# Mutating a miniprotein binder of an Arthrobacter core-binding domain protein

The target is a core-binding (CB) domain-containing protein from Arthrobacter.

Target sequence: MDKFTVEEILRTFFTLSAEGKQTATAARYARVLAQLRLYLETDGWIYLTPDRAVLLDLERSFNPEHAFARIFDAEDLLYTLHGFLDPRWLLPGLQDRRTQVSLTSRLVQWLCSRALVDPSWHGGQVREVLAAAQIMRRNRGGAA

Starting binder: MNIDEFLEELKKKPEESKAKALIEYFRKRKNEEELDKIIEHLSEDLKDAGEDEESVNKFIKKVKAAYRVIQKEKKKKKQ

Predicted structure:
Amino acid sequence: MDKFTVEEILRTFFTLSAEGKQTATAARYARVLAQLRLYLETDGWIYLTPDRAVLLDLERSFNPEHAFARIFDAEDLLYTLHGFLDPRWLLPGLQDRRTQVSLTSRLVQWLCSRALVDPSWHGGQVREVLAAAQIMRRNRGGAA
Amino acid sequence: MNIDEFLEELKKKPEESKAKALIEYFRKRKNEEELDKIIEHLSEDLKDAGEDEESVNKFIKKVKAAYRVIQKEKKKKKQ
């Protein structure tokens, strides 16, 4: 069984999301994607099991560039996505931050709709990401 | 592919591709003697490149840990 890598997933989702969008919207999506890639390669390991972190550590010993995205799959992505919505990873600028929250929610739903993640087994984590997104929508900048 | 052929091909690979090659080989093989031979080869390469003993030992631990993780994953998939 062939699994799509996080790199392939992100490329496909963001390409599809940007199709037909105005230039400013597509640019905003590109900024969210860049932030997500940075998050995954910096803090993405925090929520992985120790076993998955071992594999990432080996890959980084040979090639650190985009290591997370190159070796992990949709389930790995799902379990780290809520951290992308932590205040320290939110983009500056209200519009970019709102887009970041919206695209993160849409990405999780897209993973389920394409059967890349089985919500019968991972529904708790799906709900956790969606709940984090909803909290961020209600918080108008979190005041701090 | 036997272990000697694998090691020869691994030496030719770009550094950024070696971890993937190791992981793929470990996924197809369960052989502690082959693991020891791979470790010896990689250790020798690091020492020849000037890495100190501490760096070599840290790297070896990473390779062994990855091997064990992969064997654990294979066992669960076959279940």
């Amino acid at each position: 069984m062939d699994k799509f890598t996080v790199e392939e997933i992100l490329r496909t989702f963001f390409t599809l999301s940007a199709e037909g969008k105005q230039t400013a919207t597509a640019a905003r999506y590109a900024r969210v994607l860049a932030q997500l890639r940075l998050y995954l390669e910096t803090d993405g390991w925090i929520y992985l099991t120790p076993d998955r972190a071992v594999l990432l550590d080996l890959e980084r010993s040979f090639n650190p560039e985009h290591a997370f995205a190159r070796i992990f799959d949709a389930e790995d992505l799902l379990y780290t996505l809520h951290g992308f919505l932590d205040p320290r990873w939110l983009l500056p600028g209200l519009q970019d931050r709102r887009t970041q929250v919206s695209l993160t929610s849409r990405l999780v739903q897209w993973l389920c709709s394409r059967a890349l993640v089985d919500p019968s087994w991972h529904g708790g984590q799906v709900r956790e990401v969606l709940a984090a997104a909803q909290i961020m929508r209600r918080n108008r900048g979190g005041a701090a | 592919m036997n272990i000697d052929e694998f090691l020869e091909e691994l030496k030719k690979k770009p550094e950024e591709s070696k971890a993937k090659a190791l992981i793929e080989y470990f996924r197809k093989r369960k052989n502690e003697e082959e693991l020891d031979k791979i470790i010896e080869h990689l250790s020798e390469d690091l020492k020849d490149a000037g890495e100190d003993e501490e760096s070599v030992n840290k790297f070896i631990k990473k390779v062994k840990a990855a091997y064990r993780v992969i064997q654990k994953e294979k066992k669960k998939k076959k279940q």

All structures here are computed rather than measured, so every effect on binding is a prediction.

## E16→Q

Binder E16, in helix 2, rests against target N63. The glutamine candidate scores level with the starting sequence and is set aside. Q16 only grazes target E59, N63 and R70, suggesting that neither the charge nor the packing here matters much.

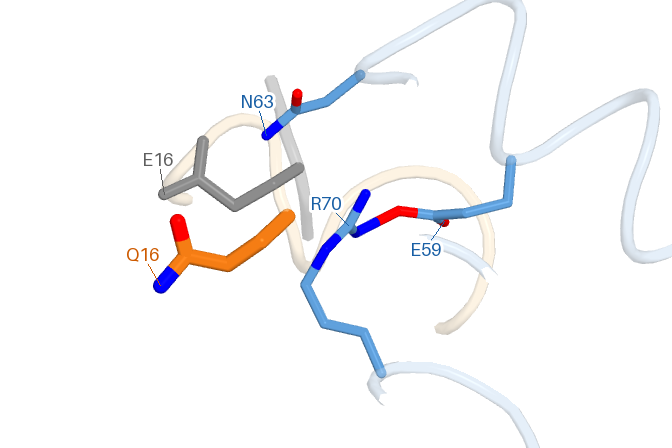
E16→Q near target E59, N63 and R70, with the old binder overlaid on the new pose, the old side chain gray, the new one orange and target residues blue. In every panel, a dashed line is a polar contact in that particular model; the text counts only contacts that most of the models share.

## A66→M

In binder helix 4, A66 packs against target L58. With methionine the candidate scores far below the parent sequence and has no reliable bound pose. The helix probably lies too close to the target for a long side chain.

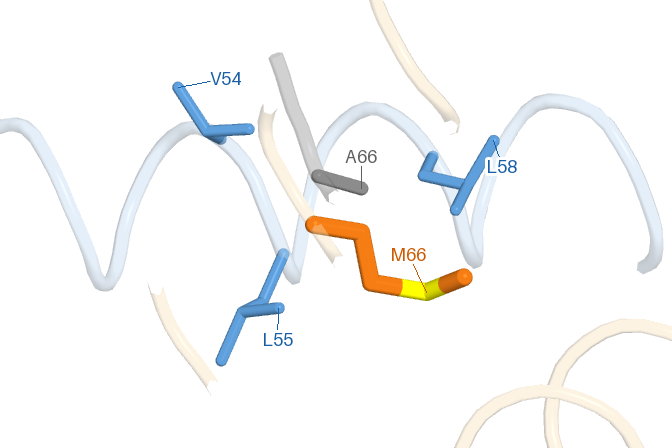
A66→M with target V54, L55 and L58.

## E73→V

Binder E73, farther along helix 4, forms a salt bridge with target R52. Valine comes out behind in the prediction. Short and uncharged, it makes no lasting contact with the target, and the lost ion pair is the likely cost.

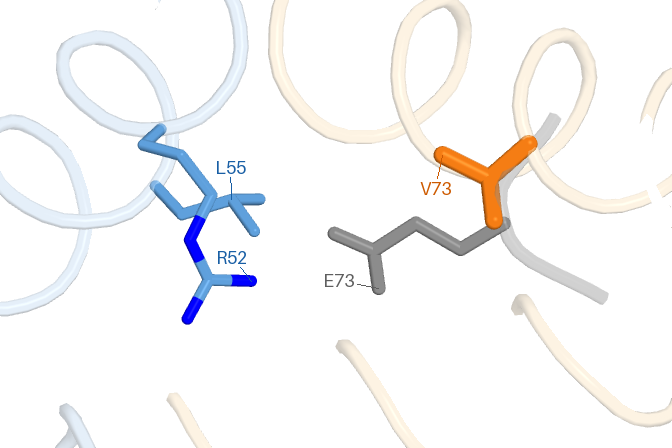
E73→V with target R52 and L55.

## I70→H

Binder I70, also in helix 4, meets target L55. Histidine puts the candidate far behind, with no trustworthy placement on the target. A flat, polar ring is presumably a poor substitute in a contact between two aliphatic side chains.

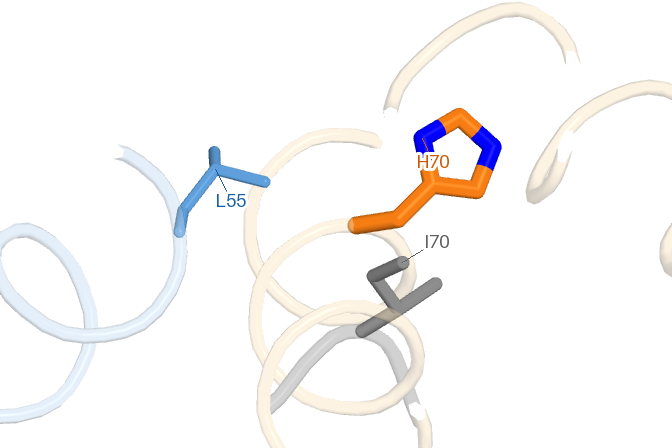
I70→H with target L55.

## K18→M

From helix 2, binder K18 lies against target F62. The methionine candidate scores below the parent sequence. M18 still touches the ring, but binder E15, A65 and A66 lose their packing on target F62, V54 and L58, respectively. The cost may come from a shift in how the whole binder sits.

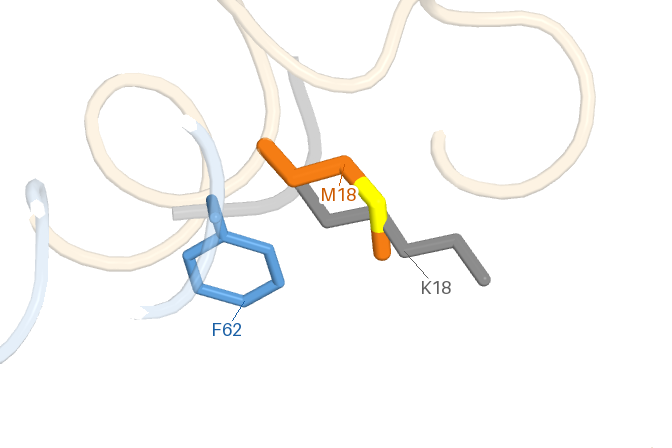
K18→M with target F62.

## E15→H

One turn earlier, binder E15 also packs on target F62. Histidine comes out ahead in the prediction, and this candidate becomes the parent sequence. H15 keeps the contact, although binder A65 leaves target V54. A largely neutral side chain plausibly suits the aromatic ring better than a carboxylate does.

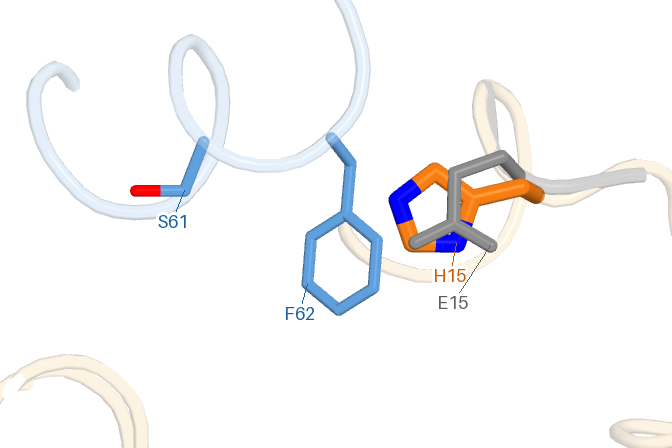
E15→H with target S61 and F62.

## V69→H

Binder V69, in helix 4, nestles among target D51, V54 and L55. The histidine candidate scores far below the parent sequence. H69 touches target P50, D51 and V54 and hydrogen-bonds to the D51 backbone, but loses L55. Binder I70 also parts from L55, and binder K72 loses its salt bridge to D51. Despite new packing by binder I23 and L42, the larger ring appears to unseat this part of the helix.

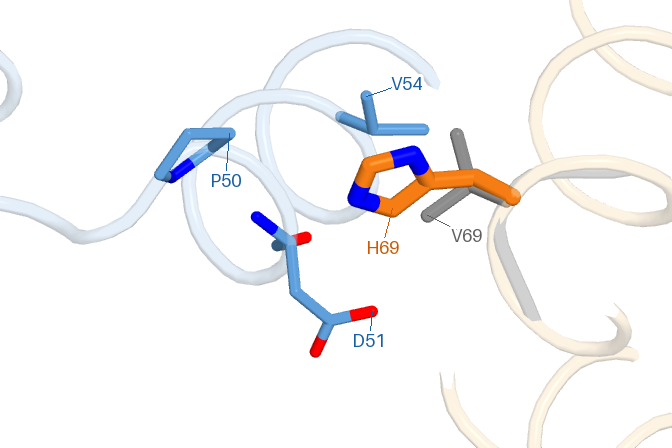
V69→H near target P50, D51 and V54, with the old binder overlaid on the new pose.

## V69→I

Isoleucine adds just one carbon to the binder valine that touches target D51, V54 and L55. It scores below the parent sequence. All three contacts survive, but neighboring binder I70 loses target L55, which suggests that even a little extra bulk props the surfaces apart.

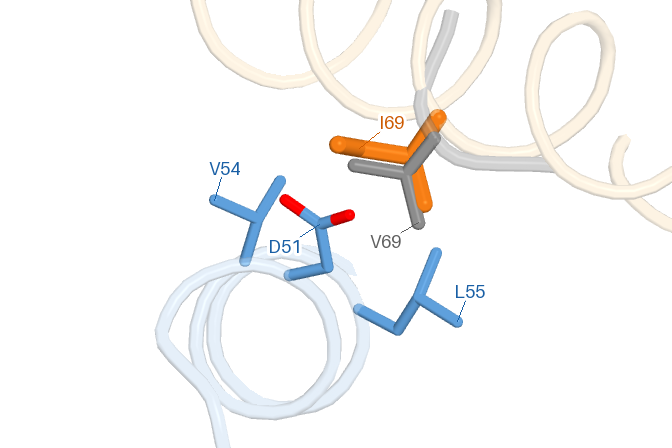
V69→I with target D51, V54 and L55.

## H15→M

Methionine replaces the binder histidine beside target F62. The candidate falls behind in the prediction. M15 packs on the same ring, so the contacts do not explain the drop, but hydrophobicity alone does not seem to be what this position needs.

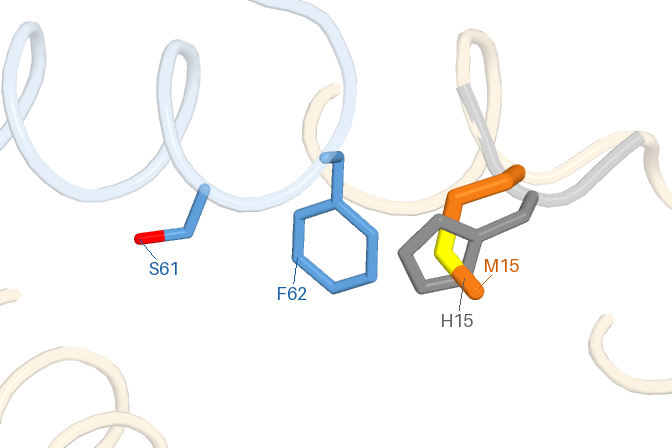
H15→M with target S61 and F62.

## E73→R

This mutation reverses the charge of binder E73, the partner of target R52. The candidate scores below the parent sequence. R73 finds no stable partner, and binder K62 loses its hydrogen bond to target S61, though binder I23 gains contact with target L58. Taken with the valine result, this points to a need for negative charge opposite R52.

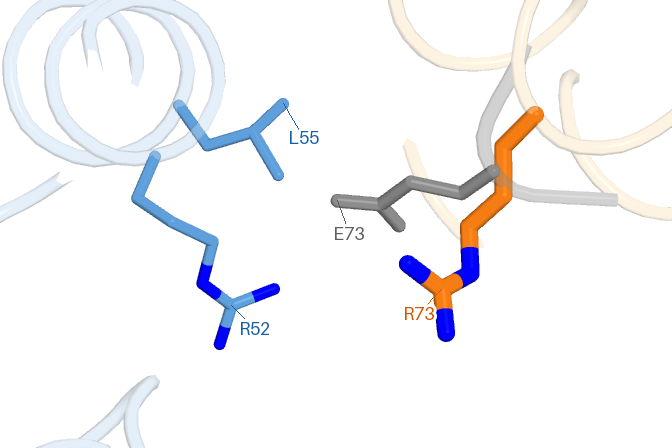
E73→R with target R52 and L55.

## I23→M

Binder I23, in helix 2, only brushes target L58. Methionine scores above the parent sequence and is carried forward alongside H15. M23 packs on target L55, and binder R27 no longer sits near the like charge of target R52. The longer, flexible side chain probably spans a gap that isoleucine leaves open.

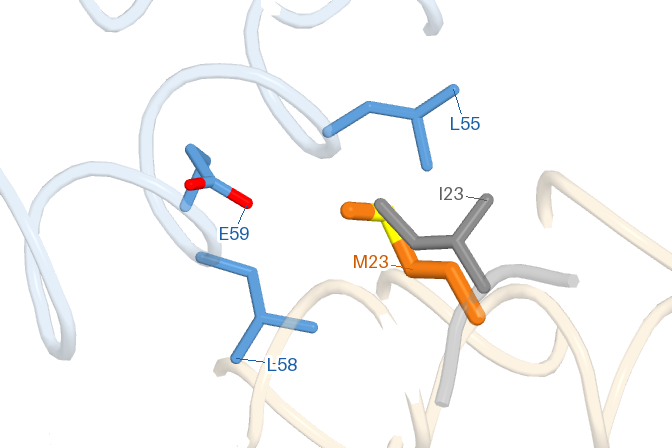
I23→M with target L55, L58 and E59.

## K20→E

Binder K20, a turn earlier, makes only glancing contact with target E59. Glutamate leaves the prediction essentially unchanged and is not kept. E20 forms a salt bridge with target R70, and binder M23 reaches target L58, but E20 also lies near the negative E59. Attraction and repulsion may cancel.

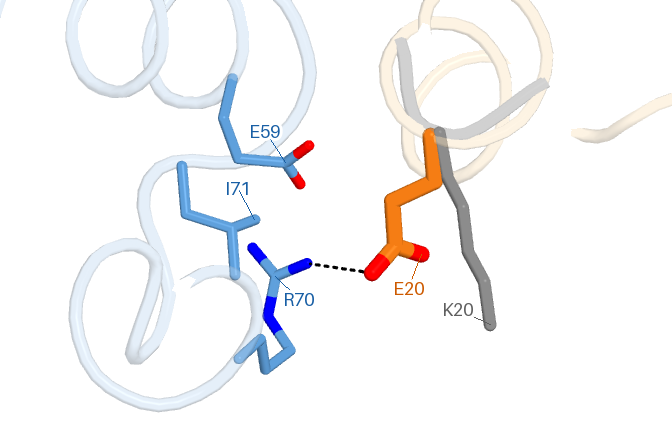
K20→E with target E59, R70 and I71.

## A19→R

Binder A19, in helix 2, sits against target L58, E59 and F62. With arginine the candidate comes out far behind. R19 forms a salt bridge with E59, but loses L58 and approaches the positive target R70. Binder K18 and M23 also lose target F62 and L55, respectively. The site seems too confined for so large a residue.

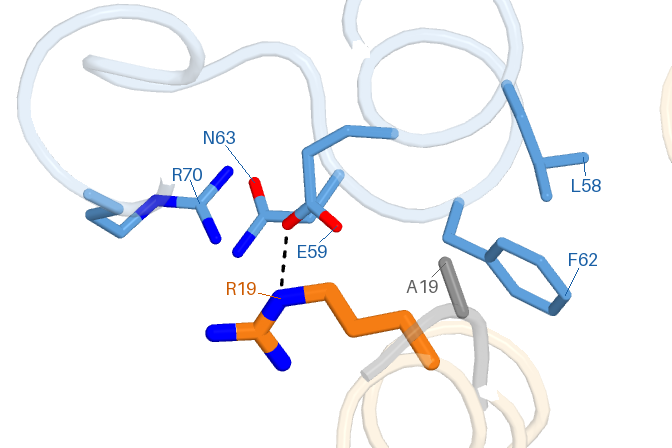
A19→R with target L58, E59, F62, N63 and R70.

## F59→L

Binder F59, in helix 4, packs on target S61 and F62. The leucine candidate scores above the parent sequence and replaces it, now carrying H15, M23 and L59. L59 touches only F62. Binder L22 loses that ring, while binder M23 adds target L58. A smaller hydrophobic side chain may let the helices settle more comfortably on the target.

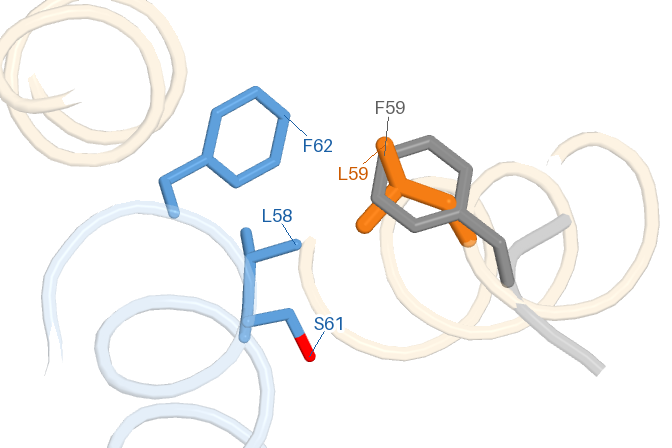
F59→L with target L58, S61 and F62.

## K72→E

In helix 4, binder K72 packs against target D51 and forms a salt bridge with it. The charge reversal scores about even with the parent sequence, which keeps its lysine. E72 has no persistent target contact, so this bridge apparently contributes little, perhaps because it is exposed to water.

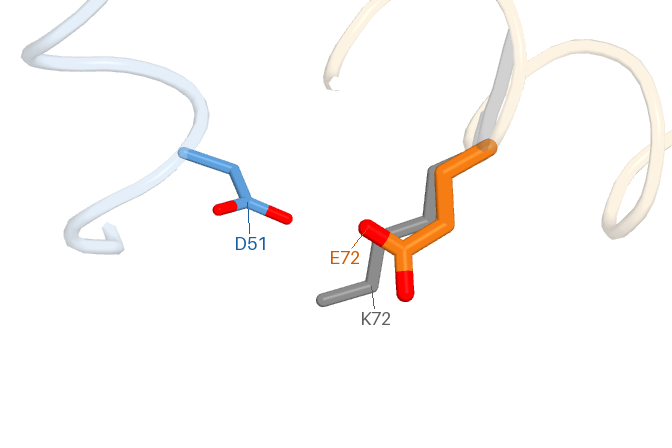
K72→E with target D51.

## K62→F

Binder K62, in helix 4, lies along target D57, pairs with its charge and hydrogen-bonds to target S61. Phenylalanine scores far below the parent sequence, and the bound pose becomes uncertain. A ring can make neither polar interaction, and its bulk may add to the cost.

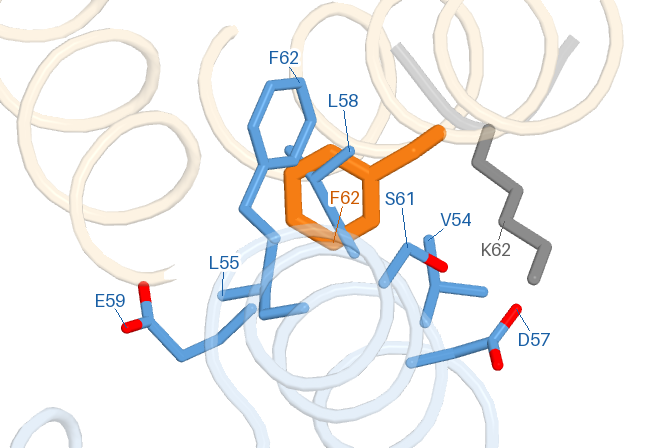
K62→F near target V54, L55, D57, L58, E59, S61 and F62, with the candidate overlaid on the parent's pose.

## A19→R in the L59 background

Binder A19 still touches target L58, E59 and F62 in the current parent sequence. Arginine again lands far behind in the prediction. This time it retains all three contacts along with the E59 salt bridge, and binder L22 regains target F62. Yet binder M23 loses target L55 once more, consistent with crowding that an ion pair cannot repay.

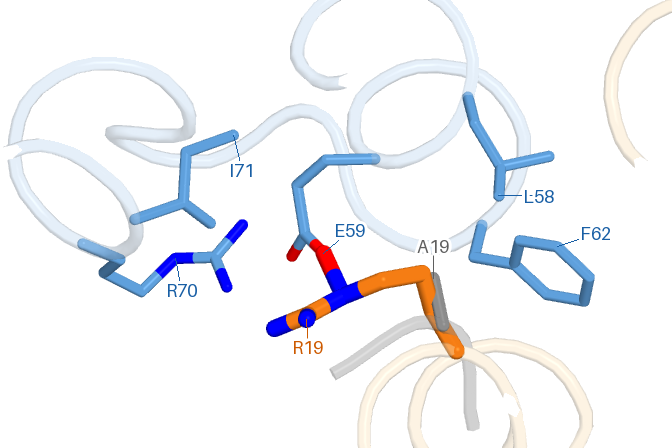
A19→R with target L58, E59, F62, R70 and I71.

## V69→I in the M23 and L59 background

Binder V69 continues to contact target D51, V54 and L55. Here isoleucine scores far below the parent sequence, a steeper fall than before. I69 keeps only V54, and binder A66 comes away from target L58. The revised interface may have even less room for the extra carbon.

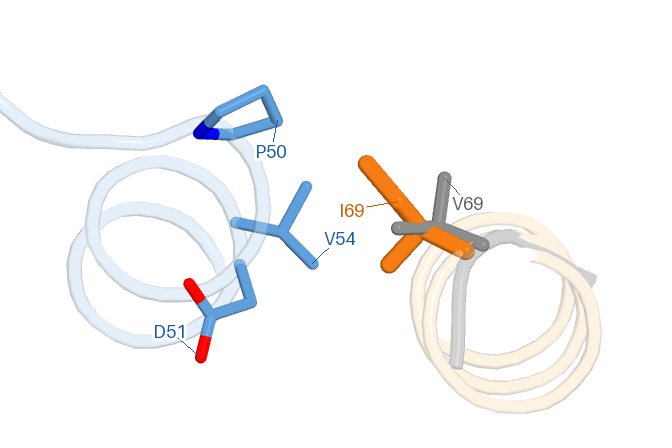
V69→I near target P50, D51 and V54, with the old binder overlaid on the new pose.

## H15→N

Asparagine takes the place of binder H15, which packs on target F62. The two come out about level, and histidine stays. N15 preserves the contact, so a ring seems unnecessary. The four residues tried here suggest a preference for a polar, uncharged side chain.

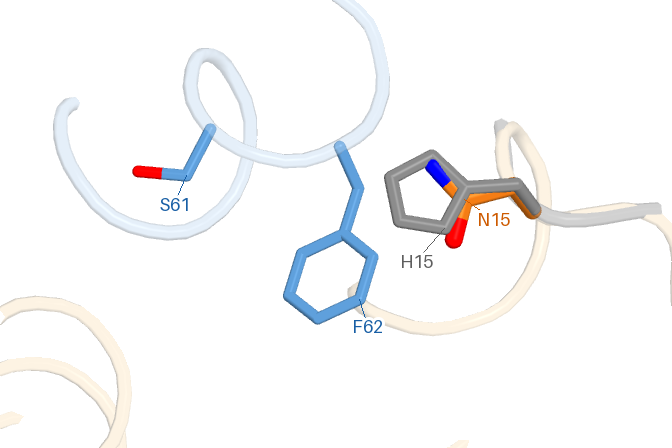
H15→N with target S61 and F62.

## The final sequence

The best design combines E15→H + I23→M + F59→L. It scores far above the starting binder, and its interface is predicted with confidence.

Final binder: MNIDEFLEELKKKPHESKAKALMEYFRKRKNEEELDKIIEHLSEDLKDAGEDEESVNKLIKKVKAAYRVIQKEKKKKKQ

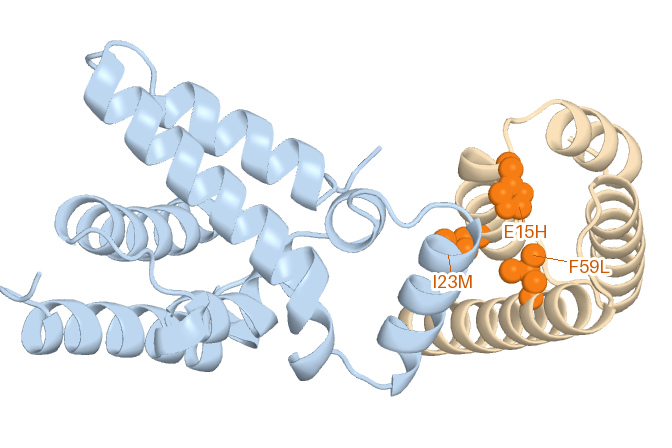
The final complex, with the target pale blue, the binder pale orange and the side chains that differ from the start shown as orange spheres.

## What this target wants from a binder

The predictions favor two helices fitted closely over target V54, L55, L58 and F62. The binder does best with small residues at the tight spots: alanine at 19 and 66 and valine at 69. Aliphatic side chains complete the fit, with isoleucine at 70 on target L55, methionine at 23 reaching L55 and L58, and leucine at 59 on F62. Beside that ring, the binder fares best with histidine or asparagine at 15, and with lysine over methionine at 18.

Two charged binder residues appear to matter: K62, facing target D57 and S61, and E73, facing target R52. Binder positions 16, 20 and 72 tolerate the charge changes tried.

The predictions argue against added bulk at binder 19, 66 or 69, a polar ring at 70, and loss of the polar contacts at 62 or 73. A new salt bridge or hydrogen bond is not expected to help when it disturbs the neighboring hydrophobic packing.